# Tuning a nanobody against a bacterial methyltransferase

The target was malonyl-[acyl-carrier protein] O-methyltransferase.

Target sequence: MVHERFQAVDKAQLARRFGAAARHYDAHARFQQEVGLALLERMPDRQVGTDLTVSGLDLGCGTGFFLLALAGRCNDLTGLDLAPGMLAQAALRGSGARLLCGDAEQLPFADETFDWVFSSLALQWCERPAQAFAELHRVLKPDGRLLFSTLLAESLWQLREAWRTVDECDHVNRFLSLPQLQHAIAAGGFAAPALESLTWSLGYPELNGLLRDLKGIGASQVNDERHTGLSSRQRLLRLSQAYEAHRQPDGLLAASYQVCLGQLIRR

Starting nanobody, numbered sequentially rather than by an antibody scheme: QVQLVESGGGLVQPGGSLRLSCAASRSLRFFALFGWYRQAPGKERESVASHFLRSATTYADSVKGRFTISRDNAKNTVYLQMNSLKPEDTAVYYCTTMDKDSFESSWGQGTQVTVSS

Modelled complex:
């Protein structure tokens, strides 16, 4: 008797949760996909007419969204991510890539292993950017290339501005400025980086969609020492009210991401 | 297999305008992005403009404010409006698309743009 009632209640609740998730999921996925597509478009095609083994790395591969495309640009593809659950999903892509769990600041590879490394929206989460670039320099072959994208300090300025009206805490993860990124690249051993800065503007129907996307893009809010569950509904209400200043004529809340696309060559 | 046919190139004086067209053999909704690249003699091919489905566009700094990428979904056509043309804009211009599912790129044969007095 009890079991049948329990089942009926869960179905109605599942339908509501499923509908809400579907409305907010697309903006975050599209941004990540678009940045990776921009980076992929800048990647040279595999050299025609060579029998040489070309080894590639997808650093921060996540669920492996790009693995099939990257498999067309090398003979030996490796994907690396910190999250085992992401790699389980990546394995379902059928790319033939070797999948490893690891940290960009201490790569589990020998010196001079890869002809290229592809890394889209992953390096901004490193605690020591210079160390990550030093490791990338180490694992690249001579004349090997790193193609990467990362977030710059001007990203999410609307959210930073809104939080400053609520309290004095730092709720948005700090990204490197372009000069700080250039310094980290140089400290990692790369000379003469080719860097582009591009701005993506995303629109959200409501603030909760943005906050969920930030959690999904990276654990940057988890890096905040204040994540111990010390939440206030009044603080979130005040944040939502402050963020209304960024609502556009089309009815969407604006959020800006400043993205650096970079190509580095190990000499 | 997608075919892309560029048109609208030609000879133009500095300060002039041209509109390039790229007709695709399938609906534009099946592509993740549309792009224009150019290659000047003796130089590497460079990105000029990119348009992502349902998103903003990006432009190379050298053409920002002068060039505009656009599309006509009913005609399966992508455009590059080029205004205030300079001699350094002289190049072969290529249309490109990327399939949204396979991420395979397709390229047109190119159209010559020459800016000279």
């Amino acid at each position: 008797m009890v079991h049948e009632r329990f089942q009926a209640v869960d179905k109605a609740q599942l339908a509501r949760r499923f509908g809400a998730a579907a409305r907010h999921y697309d903006a975050h996925a599209r941004f990540q996909q678009e940045v990776g597509l921009a980076l992929l478009e800048r990647m040279p095609d595999r050299q025609v007419g060579t029998d040489l083994t070309v080894s590639g790395l997808d650093l921060g591969c996540g669920t492996g969204f790009f693995l099939l495309a990257l498999a067309g640009r090398c003979n030996d593809l490796t994907g690396l991510d910190l999250a085992p659950g992401m790699l389980a999903q990546a394995a379902l892509r059928g790319s033939g890539a070797r999948l490893l769990c690891g940290d960009a600041e201490q790569l589990p590879f020998a010196d001079e292993t890869f002809d290229w490394v592809f890394s889209s929206l992953a390096l901004q989460w490193c605690e020591r950017p210079a160390q990550a670039f030093a490791e990338l320099h180490r694992v690249l072959k001579p004349d090997g290339r790193l193609l990467f994208s990362t977030l710059l300090a001007e990203s999410l300025w609307q959210l930073r501005e809104a939080w400053r009206t609520v309290d004095e805490c730092d709720h948005v993860n700090r990204f490197l400025s372009l000069p700080q990124l250039q310094h980290a690249i140089a400290a990692g051993g790369f000379a003469a980086p080719a860097l582009e800065s591009l701005t993506w503007s995303l629109g959200y129907p409501e603030l909760n969609g943005l906050l969920r996307d930030l959690k999904g893009i990276g654990a940057s809010q988890v890096n905040d020492e204040r994540h111990t569950g010390l939440s206030s509904r009044q603080r979130l209400l005040r944040l939502s009210q402050a963020y209304e200043a960024h609502r556009q004529p089309d009815g969407l809340l604006a959020a800006s991401y400043q993205v650096c696309l970079g190509q580095l060559i190990r000499r | 297999q997608v075919q892309l046919v560029e048109s609208g190139g030609g000879l133009v004086q500095p300060g002039g305008s041209l509109r390039l067209s790229c007709a695709a053999s399938r609906s534009l909704r099946f592509f993740a992005l549309f792009g224009w690249y150019r290659q000047a003699p003796g130089k590497e091919r460079e990105s000029v403009a990119s348009h992502f489905l349902r998103s903003a566009t990006t432009y190379a700094d050298s053409v920002k404010g002068r060039f505009t990428i656009s599309r006509d979904n009913a005609k399966n056509t992508v455009y590059l409006q080029m205004n205030s043309l300079k001699p350094e804009d002289t190049a072969v211009y290529y249309c490109t698309t990327m399939d949204k599912d396979s991420f395979e790129s397709s390229w047109g044969q190119g159209t010559q743009v020459t800016v000279s007095s």

All structures and effects on binding described here were computed by a prediction model, not measured.

## 1. R54Y + S55T + F103W

The model said R54Y + S55T + F103W weakened the interface relative to the starting design, our first baseline. The substitutions put a ring and a branched side chain in the binder's CDR2 loop and a bigger ring in CDR3. Neither design could be placed reliably on the target, so contacts offered no explanation.

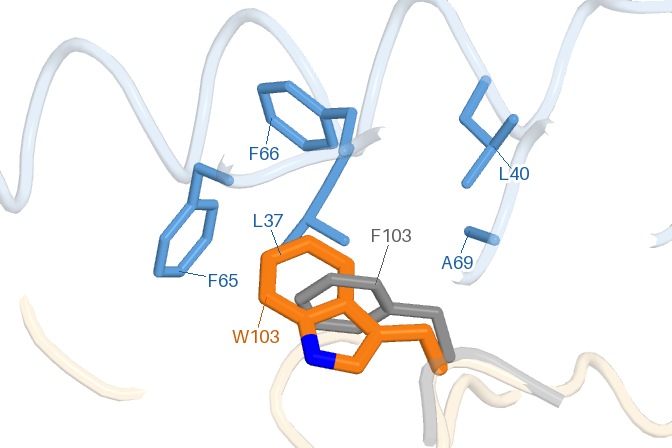
Binder F103W near target L37, L40, F65, F66 and A69, with the old side chain in gray, the new one in orange and target residues in blue. Here and below, any dashes link polar atoms that lie close in one sampled model; the text counts only contacts that most of the models share.

## 2. S55D

After S55D, the binder showed a predicted gain in affinity, and this candidate became the baseline. The new CDR2 aspartate made no lasting contact with the target. Its effect may have been indirect, perhaps through the shape of the loop.

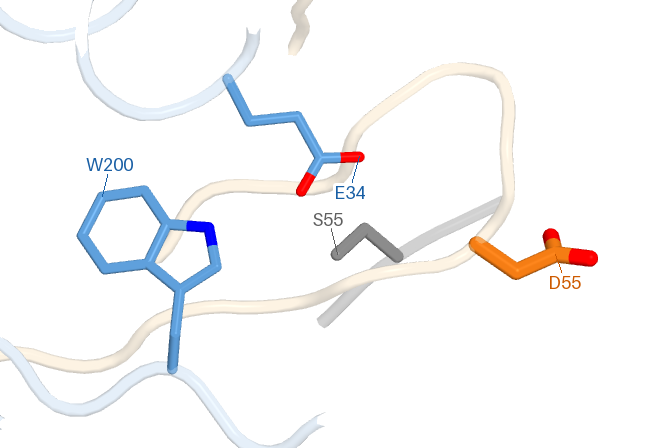
Binder S55D near target E34 and W200.

## 3. A56T

In this model, A56T appeared to leave the binder better at binding. The CDR2 alanine had only grazed target E34 and W200. Threonine rested against E34 and hydrogen-bonded to it, suggesting that a small hydroxyl-bearing side chain suited this helix glutamate. The substitution was kept.

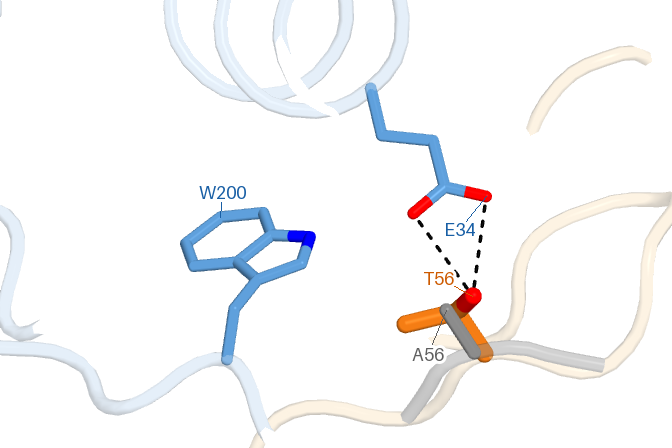
Binder A56T with target E34 and W200.

## 4. L33Y

With L33Y, predicted affinity fell sharply. The CDR1 leucine had lain against L37 and E41 on the target helix, but with tyrosine the model could no longer settle on a binding position. A broad, rigid ring probably fitted poorly there, and leucine stayed.

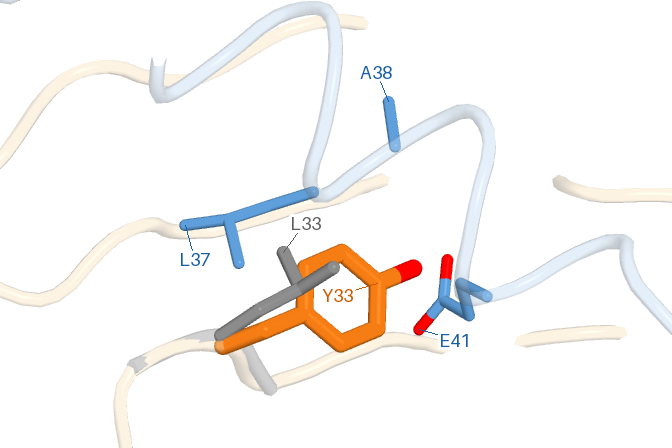
Binder L33Y, overlaid on the earlier design's pose, with target L37, A38 and E41.

## 5. T58V

Once T58V was made, the modelled interaction was greatly strengthened. The CDR2 threonine had touched target W200, whereas valine touched both W200 and L198. The two side chains have nearly the same shape, so trading a hydroxyl for a methyl likely gave this hydrophobic patch of strand a better partner. V58 joined the baseline.

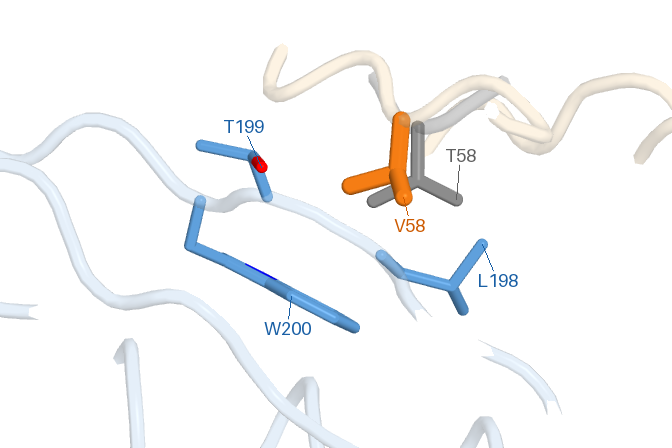
Binder T58V with target L198, T199 and W200.

## 6. M98Q

Our model suggested that M98Q severely hindered recognition of the target. The CDR3 methionine had nestled against target L37, L40 and E41, while the glutamine candidate had no dependable placement. Glutamine has a similar length, but its polar amide was presumably a poor neighbor for two leucines. Methionine was retained.

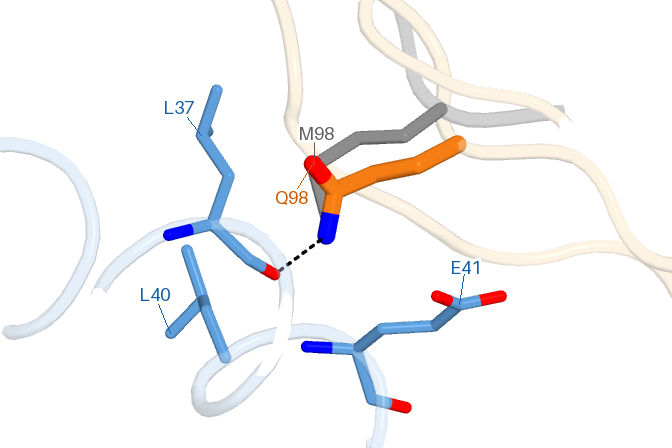
Binder M98Q with target L37, L40 and E41.

## 7. L33F

The model said L33F weakened the interface substantially, so it was dropped. Phenylalanine touched target L37 and E41 just as leucine had, leaving the loss unexplained by contacts alone. Taken with the tyrosine result, it pointed to the ring as the difficulty, since this one carried no hydroxyl.

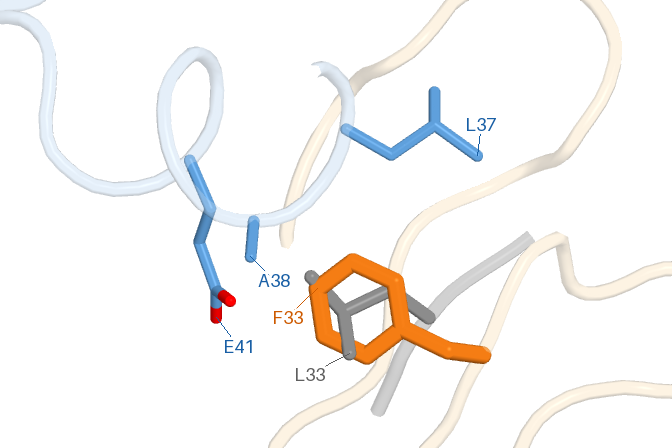
Binder L33F with target L37, A38 and E41.

## 8. T56L

After T56L, the binder showed a large predicted loss in affinity. Leucine could not reproduce threonine's hydrogen bond to target E34, and the binding position became uncertain. Alanine had managed without that bond, so added bulk may also have mattered. The baseline kept T56.

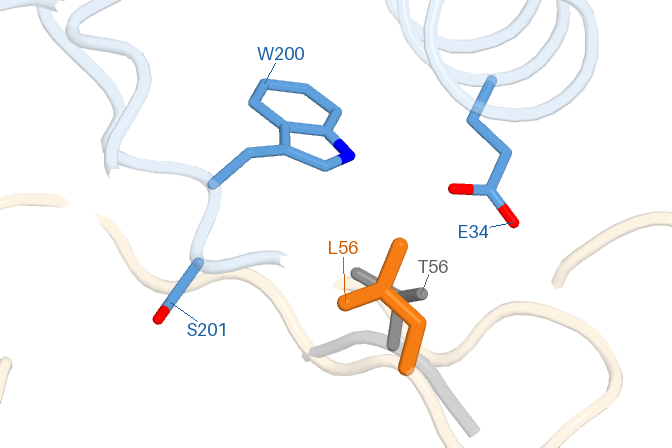
Binder T56L with target E34, W200 and S201.

## 9. A32V + L33R + R54S

In this model, A32V + L33R + R54S appeared to improve binding, and all three were carried forward. In CDR1, valine kept alanine's contact with target L37. Arginine at 33 gave up L37, leaned on target A38 and formed a salt bridge with E41, although it sat near the target's positive R42. In CDR2, serine removed a positive charge from beside target R30, still touched that residue and added a hydrogen bond to E34.

Elsewhere, binder S47 gained hydrogen bonds to target E196, and binder T57 paired backbones with target S201. Binder M98 lost touch with target L40, as did binder F103 with target A69. Better charge matching was a plausible reason for the gain, but no single substitution could take the credit.

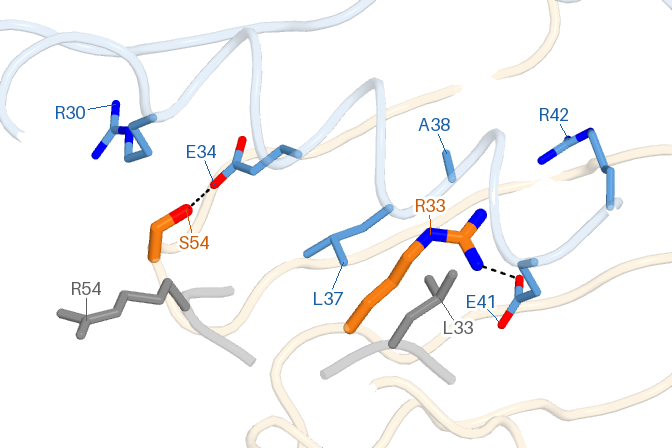
Binder L33R + R54S with target R30, E34, L37, A38, E41 and R42.

## 10. Y59L

With Y59L, predicted affinity stayed about where it was, and the baseline was unchanged. This CDR2 position hydrogen-bonded to target T199 from backbone to backbone, which leucine did just as tyrosine had. The ring seemed to contribute little.

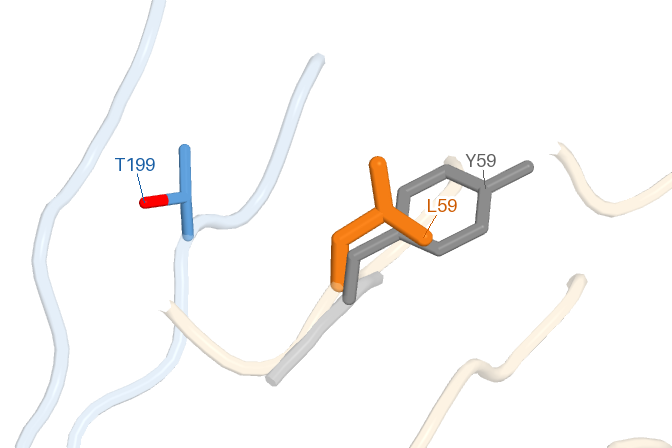
Binder Y59L with target T199.

## 11. S105K

Once S105K was made, the modelled interaction was undermined. The CDR3 serine had touched and hydrogen-bonded to target E41. Lysine still touched it, bonded to the backbone of target E41 and M43, and reached D45 for a salt bridge.

Binder F52 also picked up target L37, and binder F103 swapped target F65 for A69. However, binder S47 lost a hydrogen bond to target E196, and binder W107 left target E41. Accommodating the long side chain may have cost more than the salt bridge returned, and serine stayed.

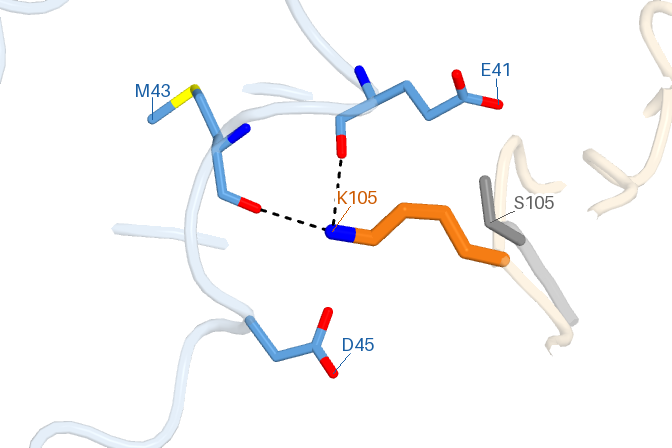
Binder S105K with target E41, M43 and D45.

## 12. S105R

Our model suggested that S105R hindered recognition of the target, and it was set aside. Arginine made the same backbone bonds and the same salt bridge to target D45 as lysine had. Binder S47, F103 and W107 also lost the same contacts, supporting the idea that a long, positive side chain here disturbed the wider interface.

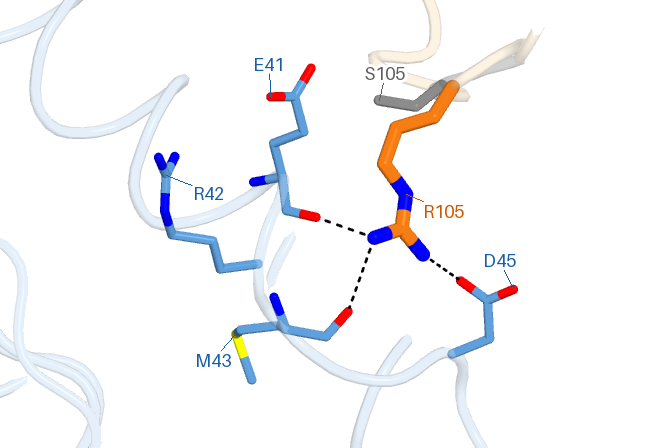
Binder S105R with target E41, R42, M43 and D45.

## 13. R33W

The model said R33W greatly weakened the interface. Tryptophan touched target E41 but gave up the salt bridge and the contact with target A38. Binder S47 also lost its bonds to target E196, and binder S105 no longer sat snugly against E41. Another aromatic at 33 had fared badly, so shape was a likely factor alongside charge. Arginine remained.

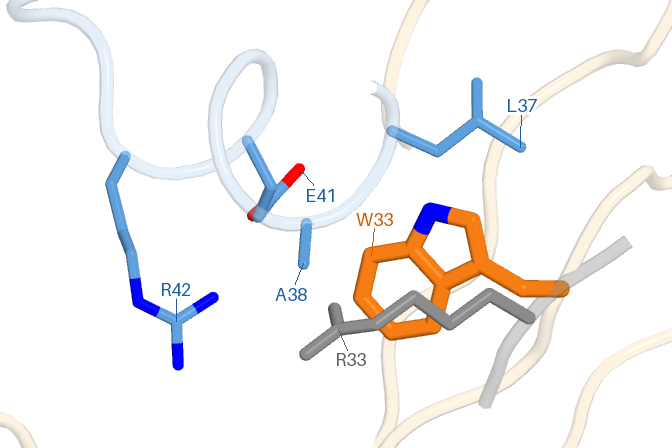
Binder R33W with target L37, A38, E41 and R42.

## 14. F103V

After F103V, predicted affinity was roughly level with the baseline, which kept phenylalanine. The CDR3 ring had touched target L37, L40 and F65, while valine reached only the leucines. A smaller hydrophobic side chain apparently sufficed.

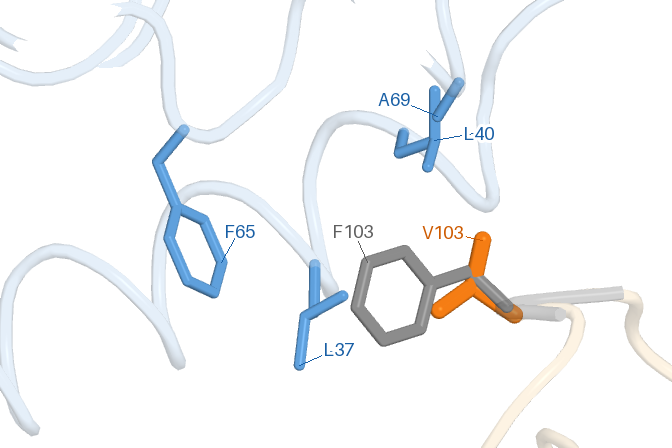
Binder F103V with target L37, L40, F65 and A69.

## 15. Y59K

In this model, Y59K appeared to leave binding no better or worse, and it was not adopted. The backbone bond to target T199 survived again. With aromatic, aliphatic and charged residues performing alike, this position seemed to work through its main chain.

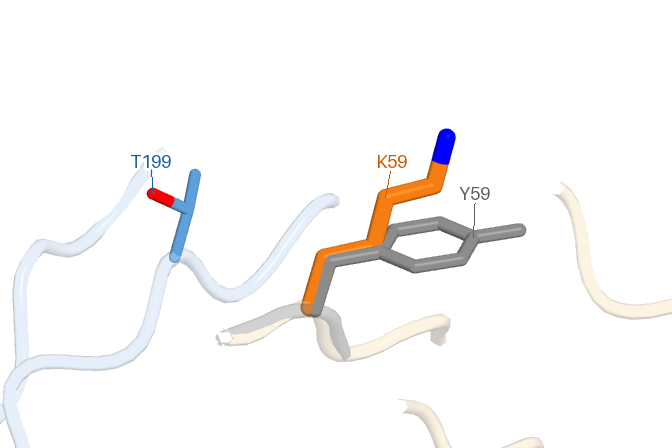
Binder Y59K with target T199.

## 16. V32I + T56L + V58P

With V32I + T56L + V58P, predicted affinity decreased, and none was kept. Isoleucine maintained the contact with target L37. Leucine touched target E34, W200 and L202 but lacked the hydrogen bond to E34, while proline kept W200 and lost L198.

Binder T57 also lost its backbone pairing with target S201, and binder K64 left target T199. Proline may have distorted this stretch of CDR2, though T56L had already hurt alone on an earlier baseline, so the cause could not be pinned down.

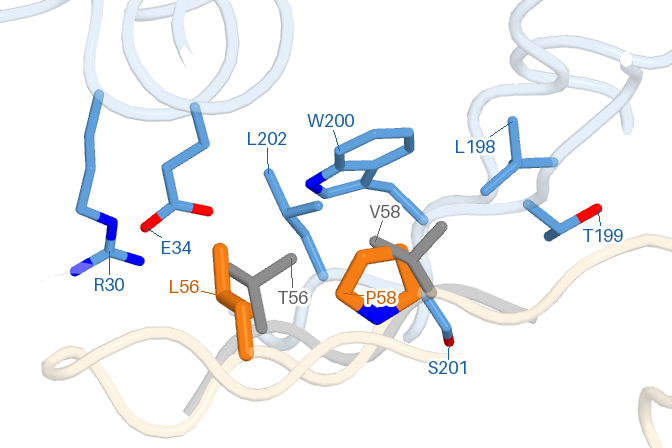
Binder T56L + V58P with target R30, E34, L198, T199, W200, S201 and L202.

## 17. V32I + R33L + S105T

Once V32I + R33L + S105T was made, the modelled interaction was about as strong as before, and the baseline stood. Isoleucine again touched target L37. Leucine at 33 traded the salt bridge for contact with target L37 and E41, and threonine at 105 only brushed E41.

Binder S47 and T57 lost their bonds to the target strand, while binder M98 gained target L40 and binder F103 gained target F66 and A69. Extra hydrophobic contact may have offset the missing polar bonds.

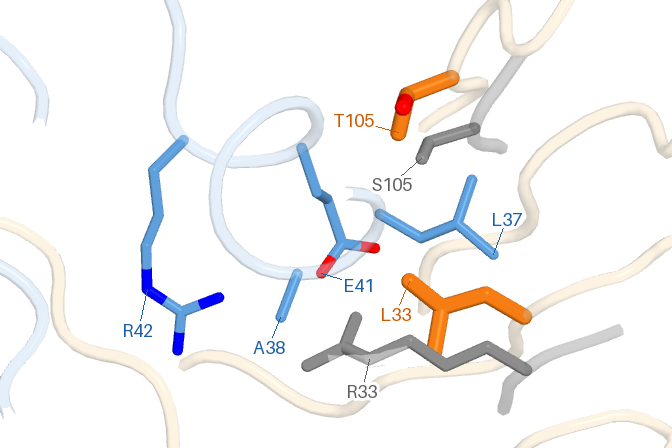
Binder R33L + S105T with target L37, A38, E41 and R42.

## What the predictions favor

The best design was candidate 9, carrying A32V + L33R + R54S + S55D + A56T + T58V. It had a confidently modelled interface and was predicted to bind far better than the start.

Final sequence: QVQLVESGGGLVQPGGSLRLSCAASRSLRFFVRFGWYRQAPGKERESVASHFLSDTTVYADSVKGRFTISRDNAKNTVYLQMNSLKPEDTAVYYCTTMDKDSFESSWGQGTQVTVSS

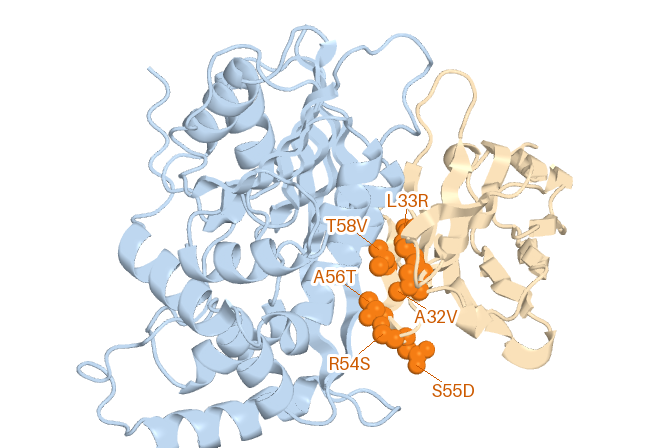
The final complex, with the target in pale blue, the binder in pale orange and side chains that differ from the start as orange spheres.

Along the target helix, the predictions favored hydrophobic side chains facing L37 and L40: methionine at binder 98, valine at 32, and phenylalanine or valine at 103. The helix glutamates took polar partners. Target E34 bonded to the small hydroxyls of binder S54 and T56, while target E41 engaged binder R33, Y37, T96 and S105. Leucine was also workable at 33.

Along the target strand, the predictions favored valine at binder 58, against L198 and W200. Binder T57, Y59 and D61 paired backbones with target S201, T199 and S197, with side-chain freedom at 59. Binder S47 bonded to target E196, though it was never varied, nor were Y37, T57, D61 or T96. Aspartate at binder 55 helped without a steady contact.

The predictions argued against aromatic rings at binder 33, leucine at 56, glutamine at 98 and long positive side chains at 105. Proline at 58 was suspect too, but was never tried alone.